The starting design is a nanobody modelled against a nitroreductase from Mycolicibacter engbaekii, lying across several target strands and their neighbouring loops.

Target sequence: MTRAVNGVLTRRIRRGGRLLGNTYGLVLTTVGRRTGTLRSTPVSYFPDGDGRWLIVASAAGAPKNPAWFFNLAAHPDKVQIELPDRTVAVRAEQLHGHQRDVAWQQISSTSKLFQRYAQKTDRELPVILLTEQRAAQES

Starting nanobody: QVQLVESGGGLVQSGDSLRLSCTASGRTVRFDFRGWYRQAPGKRRELVADISSGGTTKYADSVKGRFTISRDNTKDTVYLQMNSLKPEDTAVYYCNALNFNEKEAYWGKGTQVTVSS

Predicted starting complex, target first:
């Protein structure tokens, strides 16, 4: 995804617009696993209840996981998402087994685009749960 | 703007301790994370330790139990206590601070740590 396309999609998300396949979008900010720099990219998401968002490391069906997947693995507690009306600190967790299967069934049943991404590759697309980090230390 | 200044590096022998300091100066900003990376000759820069604004710490596996990150917010300073140093800890150590809202990462110029056998 080119820098110009990312800019367009980021602005669309900020205005409350949808991404490809009429999906909800967020701007995901991660920390580069080696560089320590902040990296932001637009990503489709699927709601999973209050303070919970699902994202898929699909890379549009490419054979390799996107860079942000590896950034999340290295720094799962250093993640921010931007929604149209707020920014939220989150913790990332890759779902496995039954939890992954349930989430994938929900995603694939609502998105033909993500069904097609999975069909384009032999790798199992990682499903990542983002959970809001409400600061307990504020209490 | 914001500047990060490291101190405390040097030459020591295997088994020794060092304490690195990183003081932030310039424009006052909130940092979401502060931490330390290191880069040894011929190797990629790697995370050593960090601490969140809420106090949560994280360490590289290679330094767990030997290194401790801490902070003094009244001095805008973060410390890395490095115990039981090994030759493989030899590297330039860089401090780092992140501000997610401004999308900014700040870096110090680095301090050399050399551990002789």
């Amino acid at each position: 995804m080119t820098r110009a396309v990312n800019g367009v999609l980021t602005r669309r998300i900020r205005r409350g617009g949808r991404l490809l396949g009429n999906t909800y979008g967020l701007v995901l900010t991660t920390v580069g696993r080696r560089t320590g720099t902040l990296r932001s990219t637009p990503v489709s998401y699927f709601p999973d209840g209050d303070g919970r968002w699902l994202i898929v490391a699909s890379a549009a069906g490419a054979p390799k996981n996107p860079a942000w997947f590896f950034n999340l693995a290295a720094h799962p507690d250093k993640v921010q998402i931007e929604l149209p009306d707020r920014t939220v600190a989150v913790r990332a967790e890759q779902l496995h087994g039954h939890q992954r299967d349930v989430a994938w069934q929900q995603i694939s049943s609502t998105s033909k685009l993500f069904q097609r991404y999975a069909q384009k590759t032999d790798r199992e697309l990682p499903v990542i749960l983002l959970t809001e980090q409400r600061a307990a230390q504020e209490s | 703007q914001v500047q990060l200044v490291e101190s405390g590096g040097g030459l020591v022998q295997s088994g020794d301790s060092l304490r690195l300091s990183c003081t932030a100066s310039g424009r006052t900003v909130r940092f979401d994370f502060r931490g330390w990376y290191r880069q040894a000759p011929g190797k990629r820069r790697e995370l050593v330790a960090d601490i969140s604004s809420g106090g949560t710490t994280k360490y590289a596996d290679s330094v767990k139990g030997r290194f401790t990150i801490s902070r003094d917010n009244t001095k805008d300073t973060v410390y890395l206590q490095m115990n039981s140093l090994k030759p493989e800890d030899t590297a330039v150590y860089y401090c780092n601070a992140l501000n997610f809202n401004e999308k900014e990462a700040y870096w110090g110029k680095g301090t050399q740590v050399t551990v002789s056998s």

Every structure and binding effect described here is a computed prediction, not a measurement. Residues are numbered sequentially along each chain, not by an antibody scheme, and substitutions always refer to the binder.

In the binder's CDR3, F100 rests against target T29, V31, L38, K78, V79 and Q80. Beside it, L98 touches target V31 and L38, and N101 hydrogen-bonds to target Q80. Target K78 meets F33 of CDR1 and forms a salt bridge with D50 of CDR2, while the framework leans on target R34, T35 and G36. This is our initial working design, and each candidate is built on and compared with the working design of the moment.

What happens with F33E+F100E+A105T? The predicted effect is strongly negative, and no reliable pose emerges. Both phenylalanines lay against target K78, while A105 only grazed target G36 to L38. Glutamate might seem a natural partner for lysine, but removing the rings probably costs too much nonpolar contact.

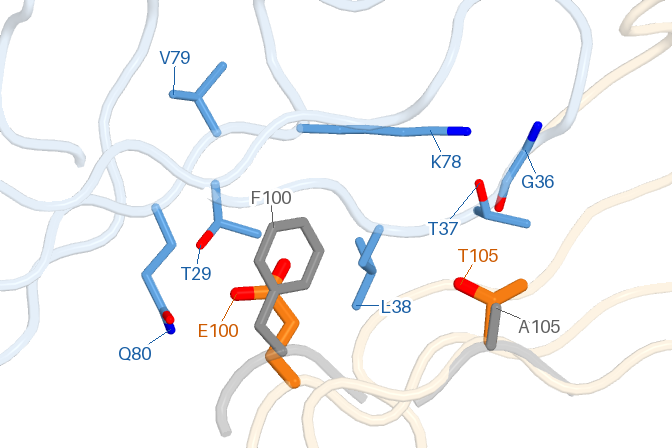
F100E and A105T, overlaid on the earlier pose, near target L38, K78 and Q80, with old side chains gray, new ones orange and target residues blue. Here and below, any dashes link polar atoms that lie close in one sampled model; the text follows the consensus of the predictions, so the two can differ.

How does F33A+L98I fare? It underperforms badly in silico, with no dependable placement. Alanine removes the ring that covered target K78, and isoleucine moves the branch point of a side chain fitted against target V31 and L38. Either could loosen the interface.

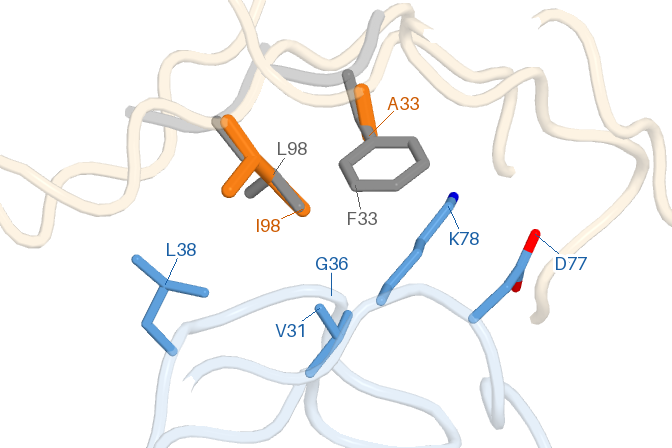
L98I and F33A near target V31, L38 and K78.

What about F33I+N96R+N101D? It is predicted to be highly damaging, and the binding mode becomes uncertain. Position 33 again loses its ring, a long cation replaces an asparagine that just brushed target G36, and the hydrogen-bond partner of target Q80 becomes charged. We cannot separate these effects.

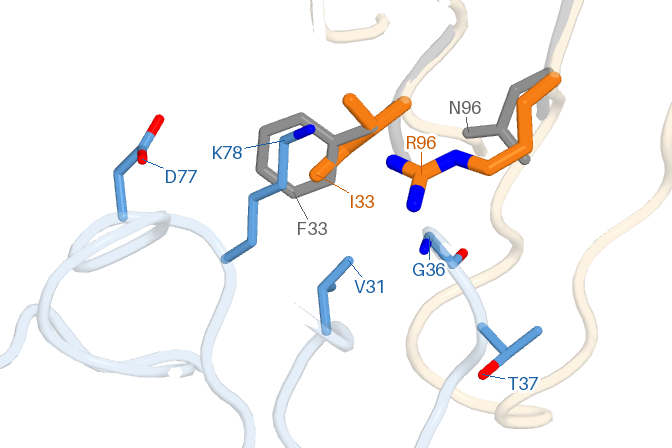
F33I and N96R, overlaid on the earlier pose, near target G36 and K78.

Where does F33Y+D50L+F100W lead? The combination is predicted to be severely deleterious and yields no trustworthy complex. All three positions touched target K78. Leucine cannot keep D50's salt bridge, and the larger aromatics may crowd the site.

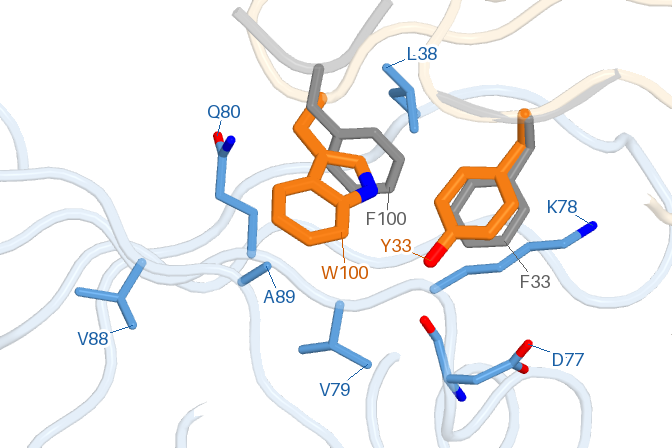
F100W and F33Y, overlaid on the earlier pose, near target K78, V79 and Q80.

What do we get from F100L+N101L+A105S? This candidate outperforms in silico and becomes the working design. L100 keeps target K78, V79 and Q80 but gives up T29, V31 and L38. L101 hydrogen-bonds to target Q80 through the backbone and adds packing on target T87 and V88, while S105 settles against target L38. Elsewhere, binder L98 shifts from target V31 to K78, and binder K58 gains a hydrogen bond to target H75. Leucine at 101 plausibly supplies nonpolar contact that asparagine could not, though the three changes share the credit.

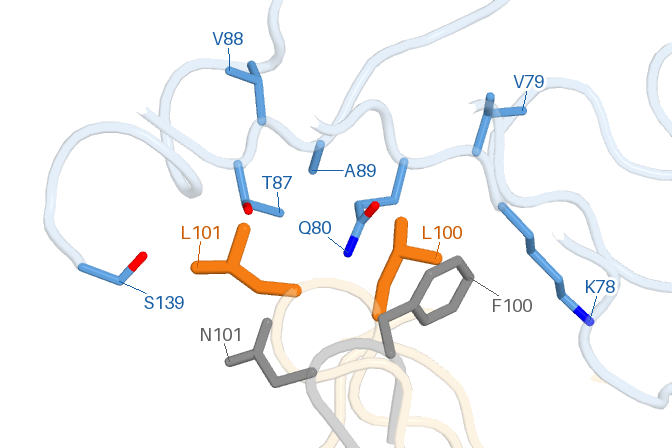
F100L and N101L near target K78, Q80, T87 and V88.

What does T28S+E104Q do? It is predicted to be advantageous, and both substitutions are carried forward. Position 28 in CDR1 has no lasting target contact before or after, and position 104 in CDR3 only skims target L38 either way. A negative charge disappears, but the contacts do not explain the gain.

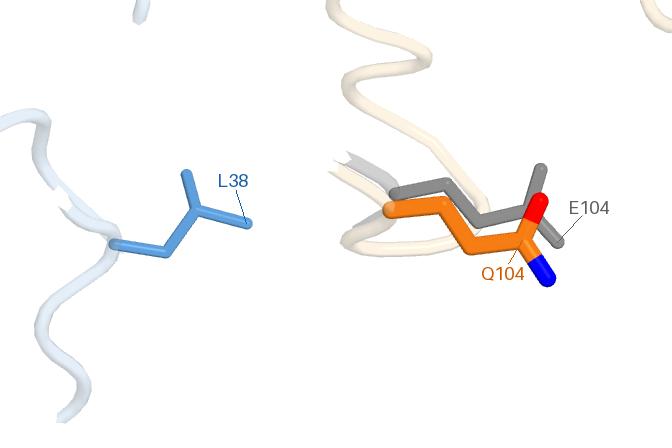
E104Q near target L38.

How about D50E+L100T+L101Q? The predicted effect is sharply negative, leaving no credible pose. Glutamate keeps the charge facing target K78 but lengthens its reach. The two leucines, which covered target K78 to Q80 and T87 to A89, become polar, probably a poor match for a patch rich in valine and alanine.

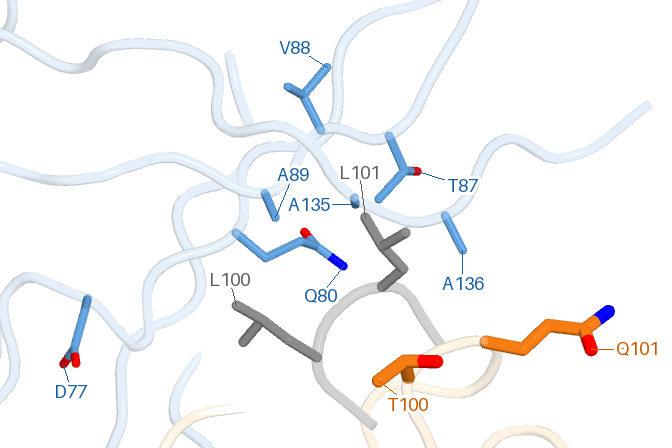
L101Q and L100T, overlaid on the earlier pose, near target Q80, V88 and A89.

What follows from F33Y+D50Y+L101K? It is predicted to be very damaging, and the binder finds no clear position. F33, which lay on target D77 and K78, gains a hydroxyl. The acid paired with target K78 is removed, and a charge arrives where leucine covered target V88 and A89. Those latter two changes look costly, although neither is tested alone.

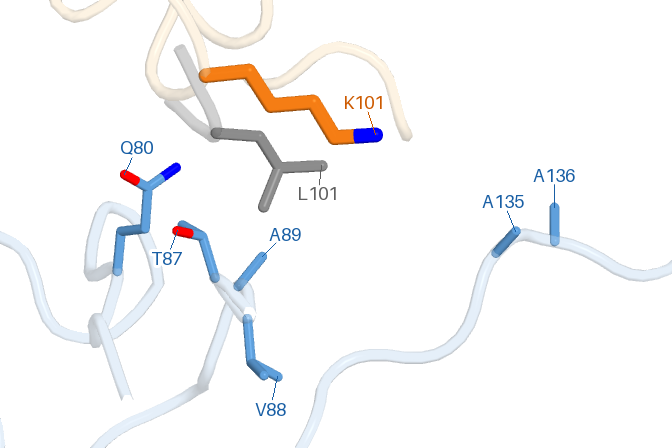
L101K near target Q80, T87, V88 and A89.

What if we make R30G+L100F+L101N? The candidate underperforms by a wide margin in silico. Binder R30 had only a glancing contact with target A136, and glycine has no steady one. The restored F100 regains target T29 and L38, but N101 keeps only a hydrogen bond to target Q80, abandoning T87 to A89. Binder L98 also leaves target K78. This suggests that the leucine pair suits the site better, although glycine may also loosen CDR1.

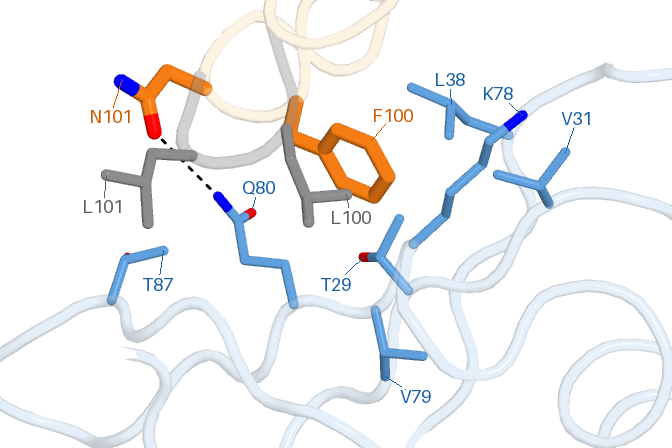
L100F and L101N near target T29, L38, Q80 and T87.

What comes of K58R+L101A+S105A? It is predicted to be strongly deleterious. In CDR2, R58 preserves the hydrogen bonds to target A74 and H75 but brings its positive charge near target K78. A105 still touches target L38, whereas A101 scarcely reaches target Q80 and leaves T87 to A89 uncovered. Repulsion and lost packing probably outweigh a new salt bridge between binder K103 and target E82.

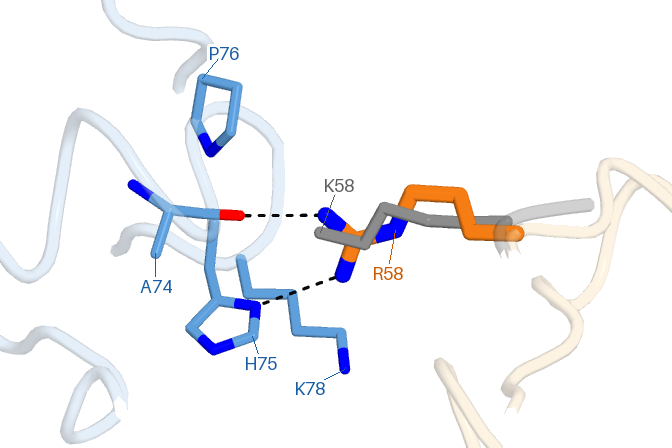
K58R near target A74, H75 and K78.

How does F33Y+K58H turn out? The predicted effect is negative, and the nanobody docks differently. Y33 meets target V8 instead of D77 and K78, while H58 trades target A74 and H75 for R11 and R15. Modest changes in CDR1 and CDR2 apparently suffice to unsettle the earlier arrangement.

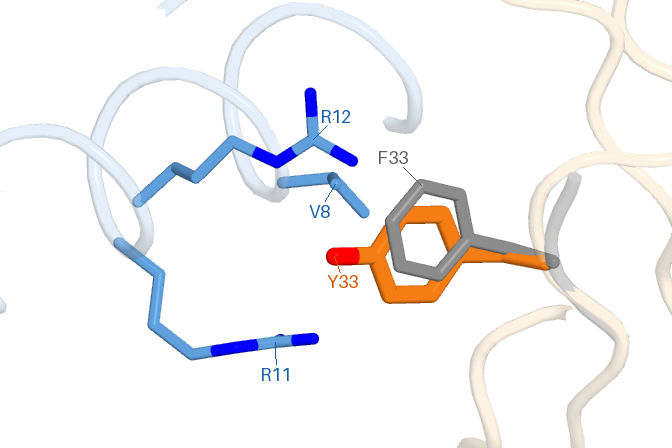
F33Y, with the old binder overlaid on the new pose, near target V8, R11 and R12.

And F33W+N99A+K103A? This set is predicted to be beneficial and becomes the working design. W33 keeps the packing on target D77 and K78 and adds a hydrogen bond to the D77 backbone, something phenylalanine's ring cannot offer. A103 still touches target T29, losing contact with Q80 but also removing a positive charge near target R14. Position 99 has no stable contact in either form. Around them, binder L47 gains a backbone hydrogen bond with target R34, and binder K58 exchanges its hydrogen bonds for a salt bridge with target D77. Both the new bonds and the relieved repulsion may contribute.

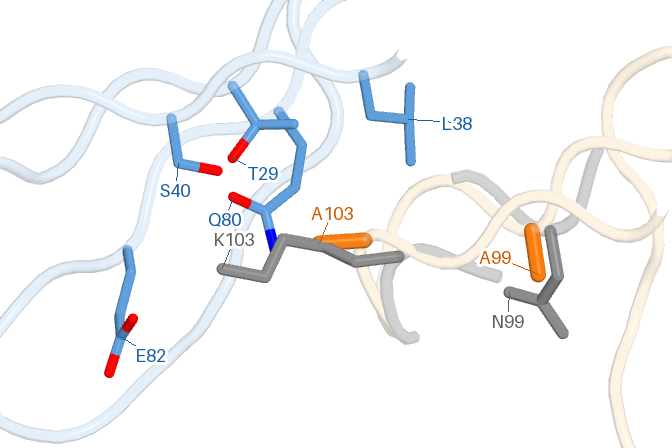
K103A and N99A near target T29, Q80 and E82.

What is the effect of D32W+K58I+L100H? It is predicted to be heavily damaging, with no convincing complex. Binder D32 was paired with target R134, and binder K58 with target D77, so both salt bridges lose a partner. Histidine also brings polarity to a position seated on target K78, V79 and A89.

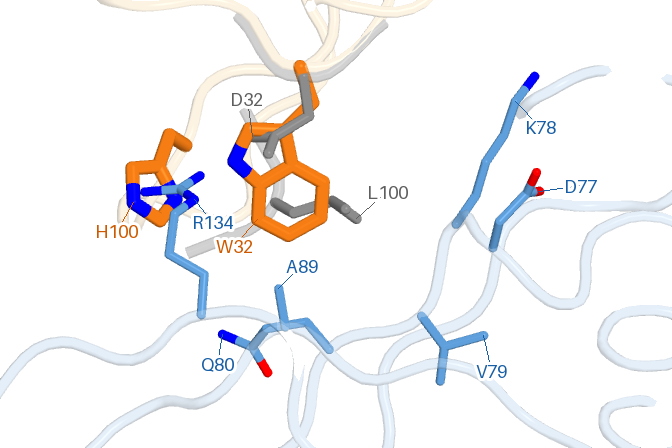
L100H and D32W, overlaid on the earlier pose, near target K78, V79 and R134.

How does L98I+L100Y+L101M compare? It underperforms greatly in silico, and its pose is unresolved. These three leucines spanned target L38, K78, V79, V88, A89, R134 and A135. Their replacements remain largely hydrophobic, so shape probably matters as well as oiliness.

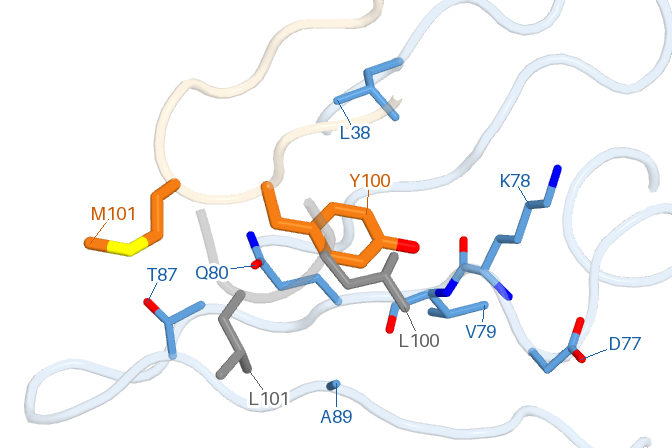
L100Y and L101M near target K78, V79, Q80 and A89.

What about L101I+S105D? The pair is predicted to be deleterious. I101 holds the backbone hydrogen bond to target Q80 and packs on T87 to A89, but loses the bond to T87 and the contacts with target R134 and A135. D105 stays on target L38, placing a charge against a nonpolar side chain. Binder L47 loses its bond to target R34, and binder L100 leaves target V79, suggesting a small shift in seating.

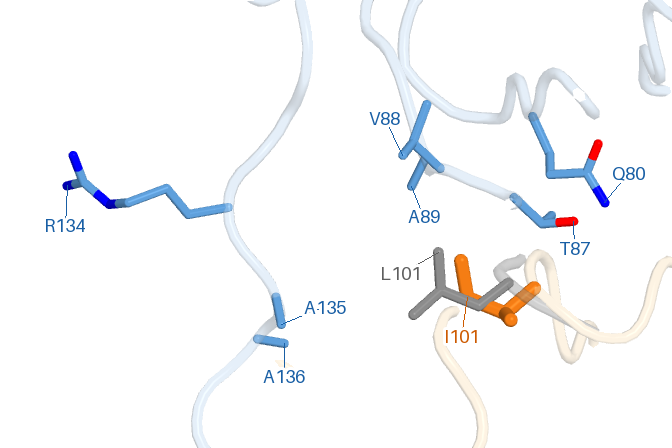
L101I near target Q80, T87, V88 and R134.

What does R30W+L98M+S105I bring? The predicted effect is markedly negative. W30 stays against target R134 without arginine's like charge, M98 swaps target L38 for V31 while keeping K78, and I105 adds target T37 to its L38 contact. Yet the L47 and L100 contacts just mentioned are lost again. The reshaped side chains may displace the binder, though the contacts hardly explain so large a drop.

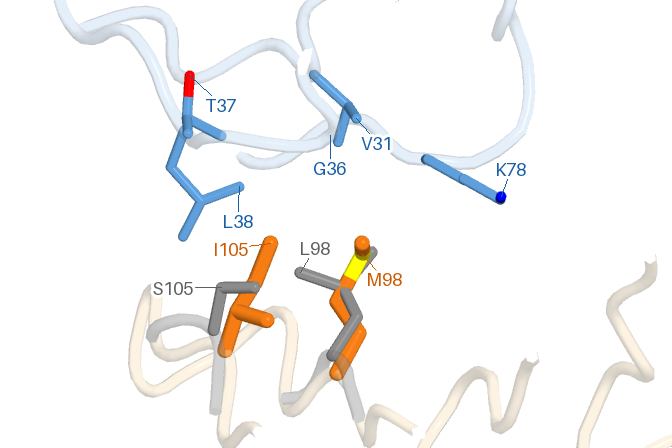
L98M and S105I near target V31, T37, L38 and K78.

The best design overall therefore carries T28S+F33W+N99A+F100L+N101L+K103A+E104Q+A105S. It far outperforms the start in silico, and its interface is predicted with confidence.

Final nanobody: QVQLVESGGGLVQSGDSLRLSCTASGRSVRFDWRGWYRQAPGKRRELVADISSGGTTKYADSVKGRFTISRDNTKDTVYLQMNSLKPEDTAVYYCNALALLEAQSYWGKGTQVTVSS

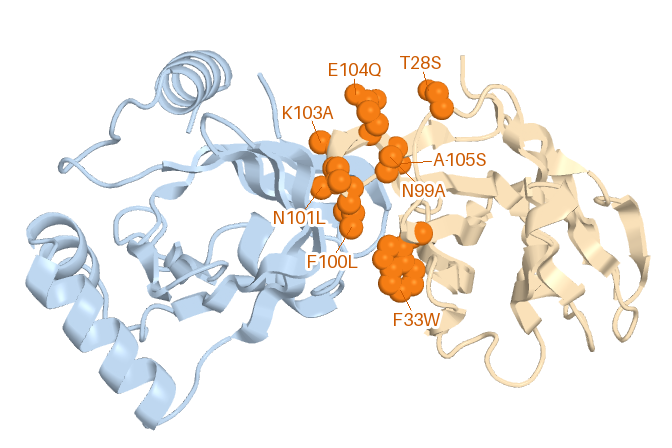
The final complex, with the target pale blue, the binder pale orange and side chains that differ from the start shown as orange spheres.

What does this target want from a binder? The predictions favor leucines at 98, 100 and 101, covering target L38, K78, V79, V88 and A89, with backbone hydrogen bonds from 101 to target Q80 and T87. They favor tryptophan at 33, able both to pack on target D77 and K78 and to hydrogen-bond there, and small, uncharged residues at 103 and 105. Binder D32, D50 and K58 supply charges complementary to target R134, K78 and D77 respectively, while the framework holds target R34 to T37.

The predictions discourage polar, shortened or reshaped replacements for the leucines, loss of the ring at 33 or tyrosine there, and disruption of the salt bridges. Because every candidate combines substitutions, these preferences describe combinations more securely than any single residue.